# Designing a minibinder against an EthD domain-containing protein

The target is an EthD domain-containing protein from Hyphomicrobiales.

Target sequence: MAARKFDADCYPTRHMPLIQERLGDACLRYEIDKGLACREPGSAPEFVAACHIYSPTLGTFQEAFGPHRAEIFADVANYTDIAPIVQISEIVGG

Starting binder: DREFPFTTTFPNGENGPRMTRVETKNFIFIYYQENDKNLYVFFILDKDGDFYVAYYNEKTGSLILEGDDSLYDEILEEIREILSQ

Predicted structure:
Amino acid sequence: MAARKFDADCYPTRHMPLIQERLGDACLRYEIDKGLACREPGSAPEFVAACHIYSPTLGTFQEAFGPHRAEIFADVANYTDIAPIVQISEIVGG
Amino acid sequence: DREFPFTTTFPNGENGPRMTRVETKNFIFIYYQENDKNLYVFFILDKDGDFYVAYYNEKTGSLILEGDDSLYDEILEEIREILSQ
Repeated sequence: MAARKFDADCYPTRHMPLIQERLGDACLRYEIDKGLACREPGSAPEFVAACHIYSPTLGTFQEAFGPHRAEIFADVANYTDIAPIVQISEIVGG
Repeated sequence: DREFPFTTTFPNGENGPRMTRVETKNFIFIYYQENDKNLYVFFILDKDGDFYVAYYNEKTGSLILEGDDSLYDEILEEIREILSQ
């Protein structure tokens, strides 16, 4: 079976502008990663891609994202058939 | 002071859940099954361009439709038809 595909060209150039437009100031910045490897060099990554959206408060994110959640996740299907895993977190150090 | 990252990851591997796209006469459904659950998550686009999120429990047959629920019965009927295939 082939590795799953993720359109790493169109996701940052088409999907993220939609998110930025819908979230406005609730999106402080975003980052998109391609997975390279797990712990062992040359190993297959656990994630082929990840996207990070940073917001100033949990409430600000939820209020901005909630009304657009269905549209945003429906758009993901244009770039991959991989079912995403999502999580909201608080940065507690760095 | 602290920022709140929302992280979306796309797992590698052939055995992970996949999103399925089904177009009916009334809607486009994009959905997947939650791991280790009878729960399905549906992202739904109607022909007028409006979007909905629904959660369907296959074991109980119950639907939770987020947002405007004016289409609840229609969406539930079509979800049951999709999953009975």

All structures and binding changes here are computed predictions, unconfirmed by measurement.

1. The first candidate swaps binder E to W at position 3 and G to Q at position 13. E3 forms a salt bridge with target R29, and the G13 backbone hydrogen-bonds to target R4. Predicted binding is reduced. Q13 keeps its bond, while W3 lies against target L28, R29 and Y54, perhaps a poor substitute for a polar side chain beside arginine.

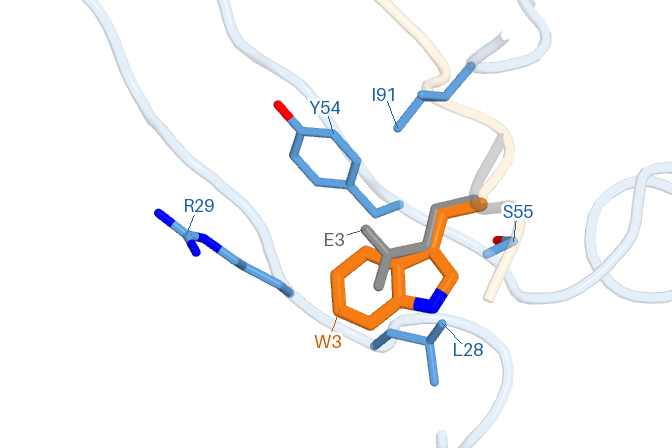
E to W at position 3, old side chain gray and new orange, with target residues including L28, R29 and Y54 in blue. Each close-up shows one of several predicted models, with close polar atoms joined by dashes; the discussion ignores those that don't recur across predictions.

2. Next come E to Y at position 14, which touches target M1, and M to S at position 19, which nestles among target V76, A77 and T80 through P84. Predicted affinity decreases sharply. The binder cannot be placed reliably, but serine is probably too small and polar for that pocket.

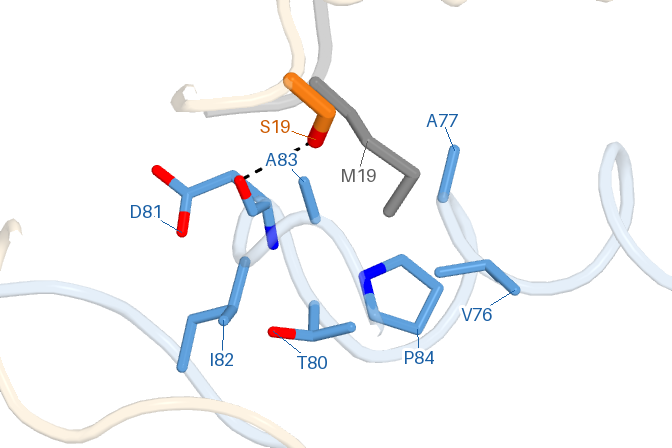
M to S at position 19, with target V76, A77 and T80 through P84.

3. This candidate swaps R to E at position 2, beside target V92, and R to H at position 18, which pairs with target D81. The combination is predicted to be harmful. E2 only grazes the target, and H18 stays against target R4 without the salt bridge. Binder E3 also loses its backbone bond to target I91, so either site could be responsible.

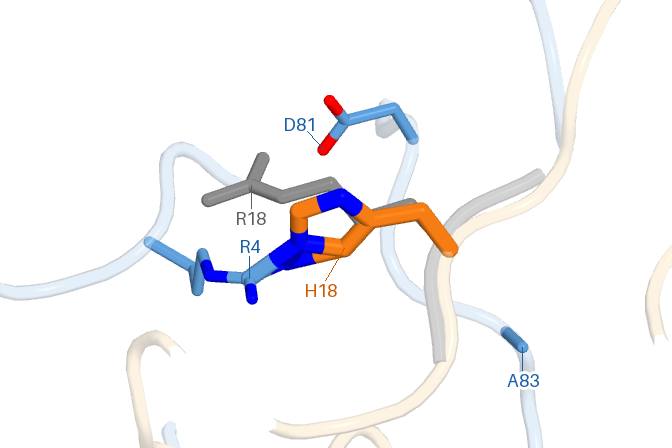
R to H at position 18, with target R4, D81 and A83.

4. The swaps are P to G at position 17, Y to R at position 55 and E to W at position 66. P17 contacts target R4 and A83; Y55 and E66 both bond with target R69. Together the swaps are predicted to destabilize the complex. G17 keeps only the backbone bond to A83, and R69 loses its polar partners, plausibly leaving its charge uncompensated.

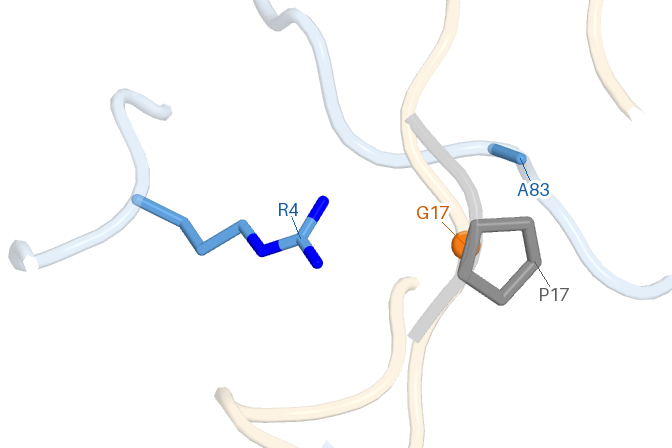
P to G at position 17, with target R4 and A83.

5. Here we have E to F at position 3, R to E at position 18 and F to R at position 51. E3 and R18 pair with target R29 and D81 respectively, while F51 covers target A70, E71 and A74. Predicted binding is greatly reduced, and no dependable pose emerges. Repulsion from D81 and a charge against helical alanines could both contribute.

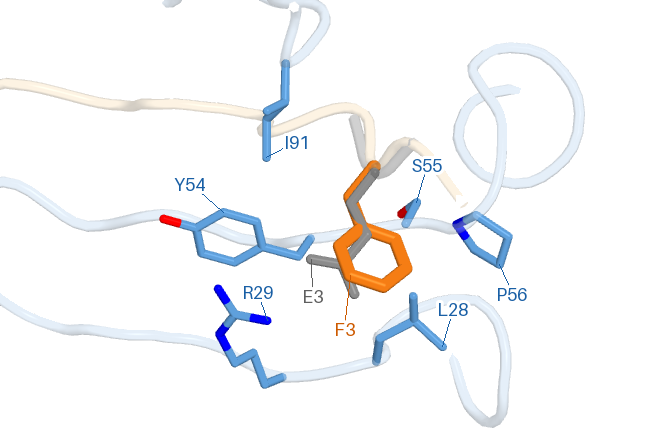
E to F at position 3, with target L28, R29 and Y54.

6. This candidate swaps F to V at position 4, against target P56, T57, L58 and E90, and V to E at position 53, against target R69 and A70. Predicted affinity increases, and this becomes the working design. V4 keeps the backbone bond to target S55, and E53 takes over the R69 salt bridge from binder E66. Valine's preference for strands may help, as may a better placed acid.

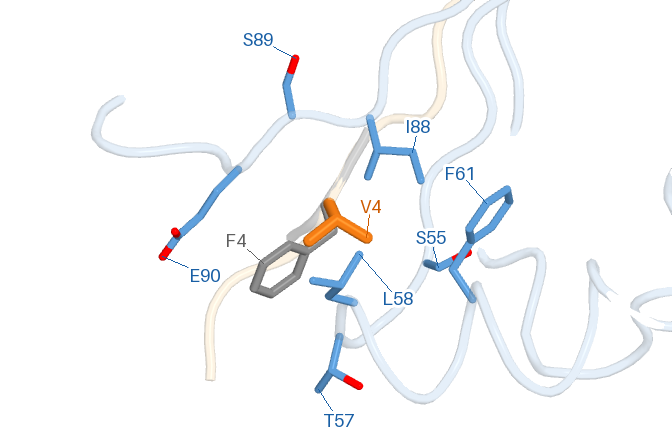
F to V at position 4, with target S55, T57, L58 and S89.

7. Along the binder's first strand come F to M at position 6, F to L at position 10 and P to I at position 11. Binder F6 meets a cluster including target F61, F65 and F73; F10 sits among residues including target Y11, V76 and I82; P11 touches target I85. The set is predicted to be very harmful. Without a trustworthy pose, lost hydrophobic filling is only a guess, and no single swap can be blamed.

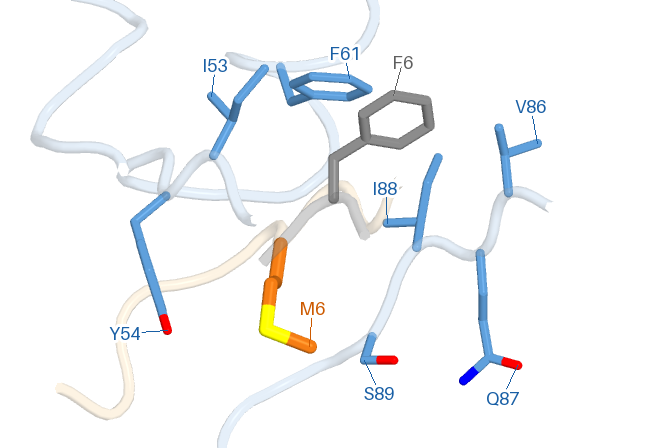
F to M at position 6, overlaid on the earlier pose, with target I53, F61, V86 and I88.

8. The swaps are R to E at position 2, E to V at position 3 and F to L at position 51. R2 now only brushes the target, E3 pairs with target R29, and F51 covers the helix around target A74. Predicted binding is reduced. V3 loses the salt bridge and the backbone bond to target I91. Neither L51 nor binder F43 packs against A74, suggesting that leucine leaves a gap.

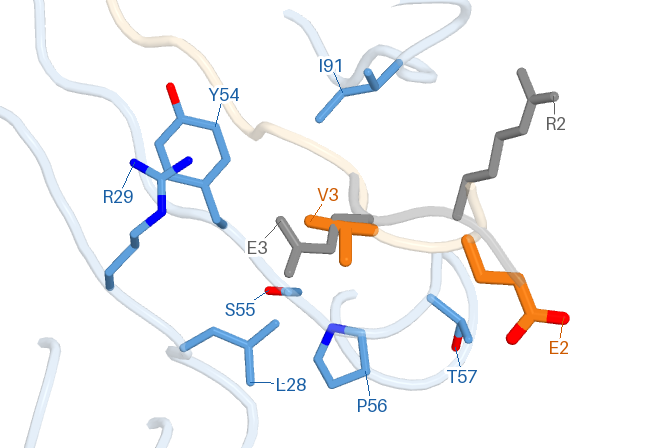
E to V at position 3 and R to E at position 2, with target L28, R29, P56 and I91.

9. Next are E to Q at position 3, the partner of target R29, and M to L at position 19, in the pocket by target V76. Predicted binding is essentially unchanged, so neither is kept. Q3 hydrogen-bonds to R29 and L19 retains most pocket contacts, so each apparently preserves the chemistry that matters.

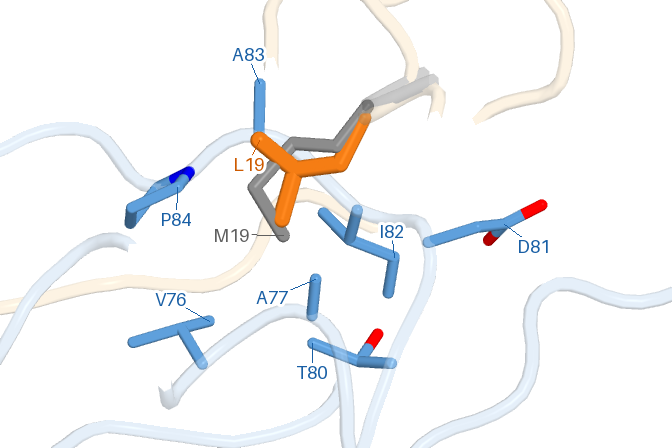
M to L at position 19, with target V76, A77 and I82.

10. This candidate combines E to T at position 14, beside target M1, with F to L at position 51, over target A70, E71 and A74. Predicted affinity decreases. T14 adds contact with target A2, but binder positions 51 and 43 again lose A74. The repetition points toward the missing ring, though that swap is not isolated.

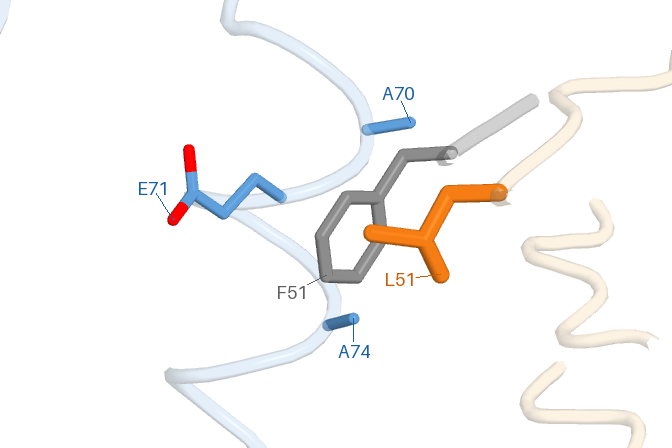
F to L at position 51, with target A70, E71 and A74.

11. The swaps are P to N at position 11, against target I85, and E to Y at position 14, against target M1. They are predicted to destabilize the complex. N11 makes a backbone bond with I85 and Y14 reaches target A44 and V48, but the binder shifts. Its E3 lets go of target L28, R29 and I91, which may outweigh the gains.

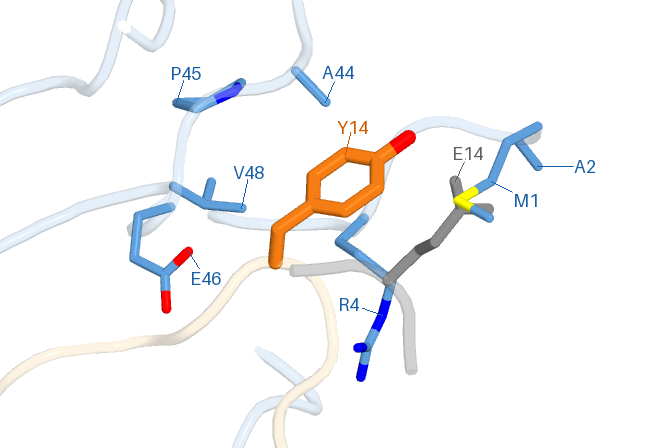
E to Y at position 14, with the old binder overlaid on the new pose and target M1, R4, A44 and V48.

12. Here come E to Q at position 3, P to A at position 17 and F to W at position 43. E3 pairs with target R29, P17 touches target R4 and A83, and F43 rests on target A70, F73 and A74. The set is predicted to be harmless but brings no clear gain, and is not kept. Q3 makes no bond to R29, A17 loses R4, and W43 adds target P84. Either these effects offset each other or each is small.

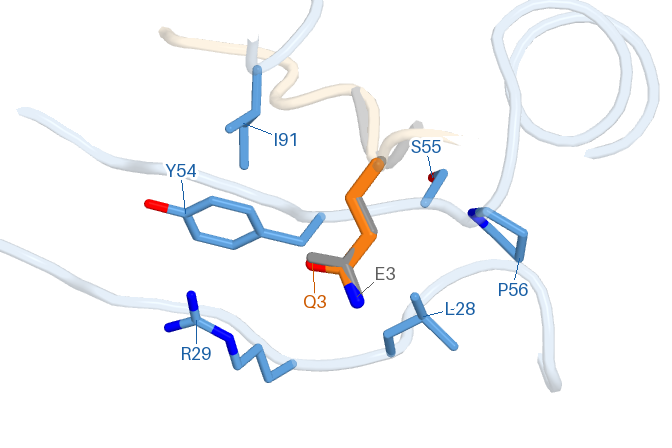
E to Q at position 3, with target L28, R29 and I91.

13. This candidate swaps E to A at position 3, by target L28, R29 and I91, and I to S at position 30, on target A74 and A77. Predicted binding is reduced. Both short side chains merely skim the surface, and binder M19 loses target V76 and T80, suggesting that the loosening spreads to neighbors.

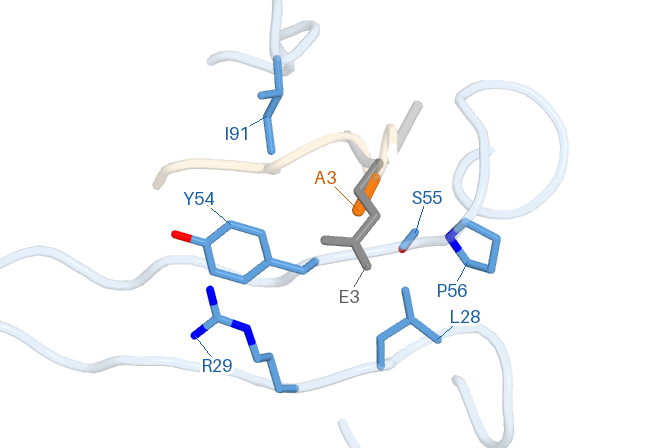
E to A at position 3, with target L28, R29 and I91.

14. The swaps are T to Q at position 9, M to L at position 19 and Y to F at position 32. T9 contacts target F47 and I85, M19 fills the pocket by target V76, and Y32 touches target A83 and P84. Predicted binding is improved, and all three enter the working design. Each loses a little contact, while binder T8 gains target P84. The contacts do not readily explain the improvement.

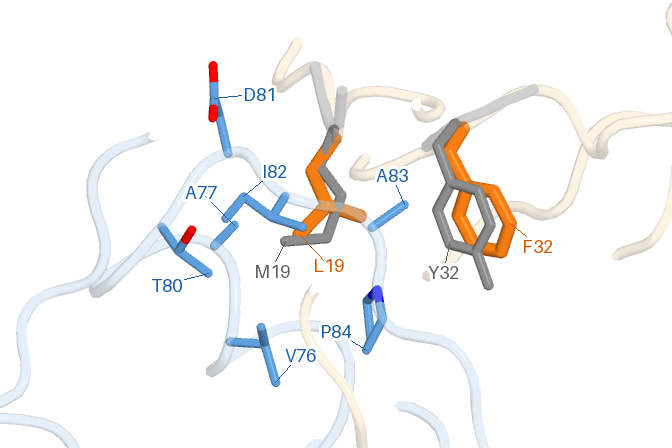
M to L at position 19 and Y to F at position 32, with target V76, A83 and P84.

15. Next are P to R at position 5, against target Y54 and S89 through I91, and F to M at position 6, in the cluster around target F61. The pair is predicted to stabilize the complex and is carried forward. R5 reaches target H52, and M6 keeps target F61, F65, V86 and I88. Binder R2 gains a salt bridge to target E90, and binder E3 a backbone bond to target P56. Removing proline may let the strand settle. Since methionine is tolerated here, suspicion in candidate 7 moves toward positions 10 and 11.

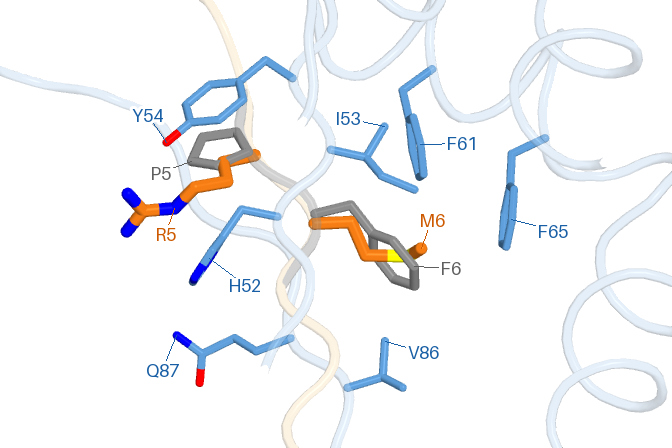
F to M at position 6 and P to R at position 5, with target H52, Y54, F61 and F65.

16. This candidate swaps R to Q at position 21, F to W at position 43 and Y to W at position 52. R21 has no lasting target contact, F43 lies on target A70, F73 and A74, and Y52 grazes A70. Predicted affinity decreases. Q21 and W52 hardly engage, W43 again reaches target P84, and binder F51 loses A74. W43 is tolerated in candidate 12, so the other swaps or the combined bulk may be responsible.

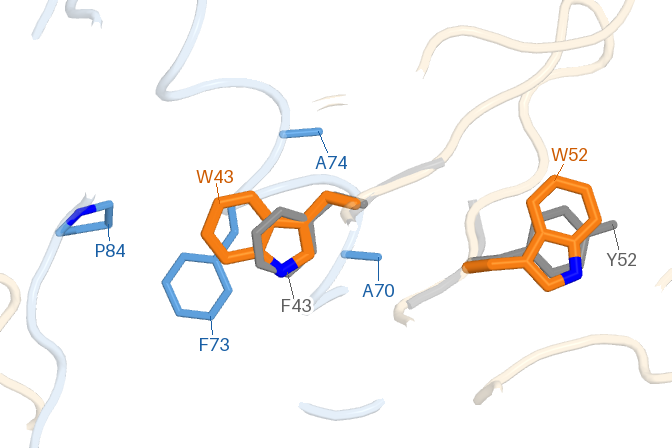
F to W at position 43 and Y to W at position 52, with target A70, F73, A74 and P84.

17. The swaps are T to I at position 8, which touches target C51 and P84, and N to K at position 12, which contacts target P45 through V48. Predicted binding is about unchanged, and the working design stays. I8 adds target V86 while K12 loses the hydrogen bond to P45 and contact with F47, possibly an even trade.

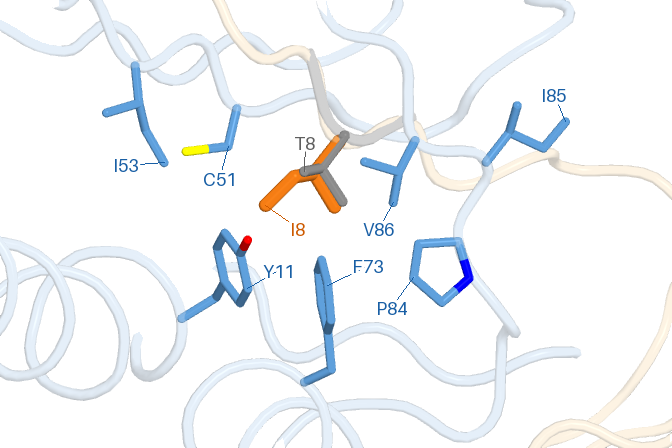
T to I at position 8, with target C51, P84 and V86.

Candidate 15 is the best overall, with predicted binding greatly improved over the start. It carries binder V4, R5, M6, Q9, L19, F32 and E53.

Final binder: DREVRMTTQFPNGENGPRLTRVETKNFIFIYFQENDKNLYVFFILDKDGDFYEAYYNEKTGSLILEGDDSLYDEILEEIREILSQ

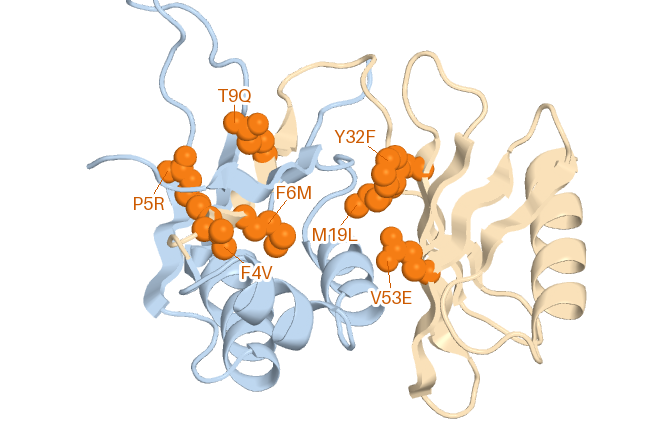
The final complex, target pale blue and binder pale orange, with side chains that differ from the start as orange spheres.

The predictions favor a binder whose first strand pairs through its backbone with target strands on both sides. Along it they favor valine at position 4, arginine over proline at 5, a sizable hydrophobe at 6 and retention of F10 and P11, although every preference comes from combined swaps. Binder position 3 suits a long polar residue, glutamate or glutamine.

Elsewhere they favor leucine or methionine at binder position 19, isoleucine at 30 and phenylalanine at 43 and 51, covering the target helix from A70 to A77. Binder R18 and E53 complement target D81 and R69. The changes to avoid, by these predictions, are shrinking the helix-facing hydrophobes at 30 and 51, putting serine at 19, making position 3 nonpolar, and leaving target D81 or R69 without a charged partner.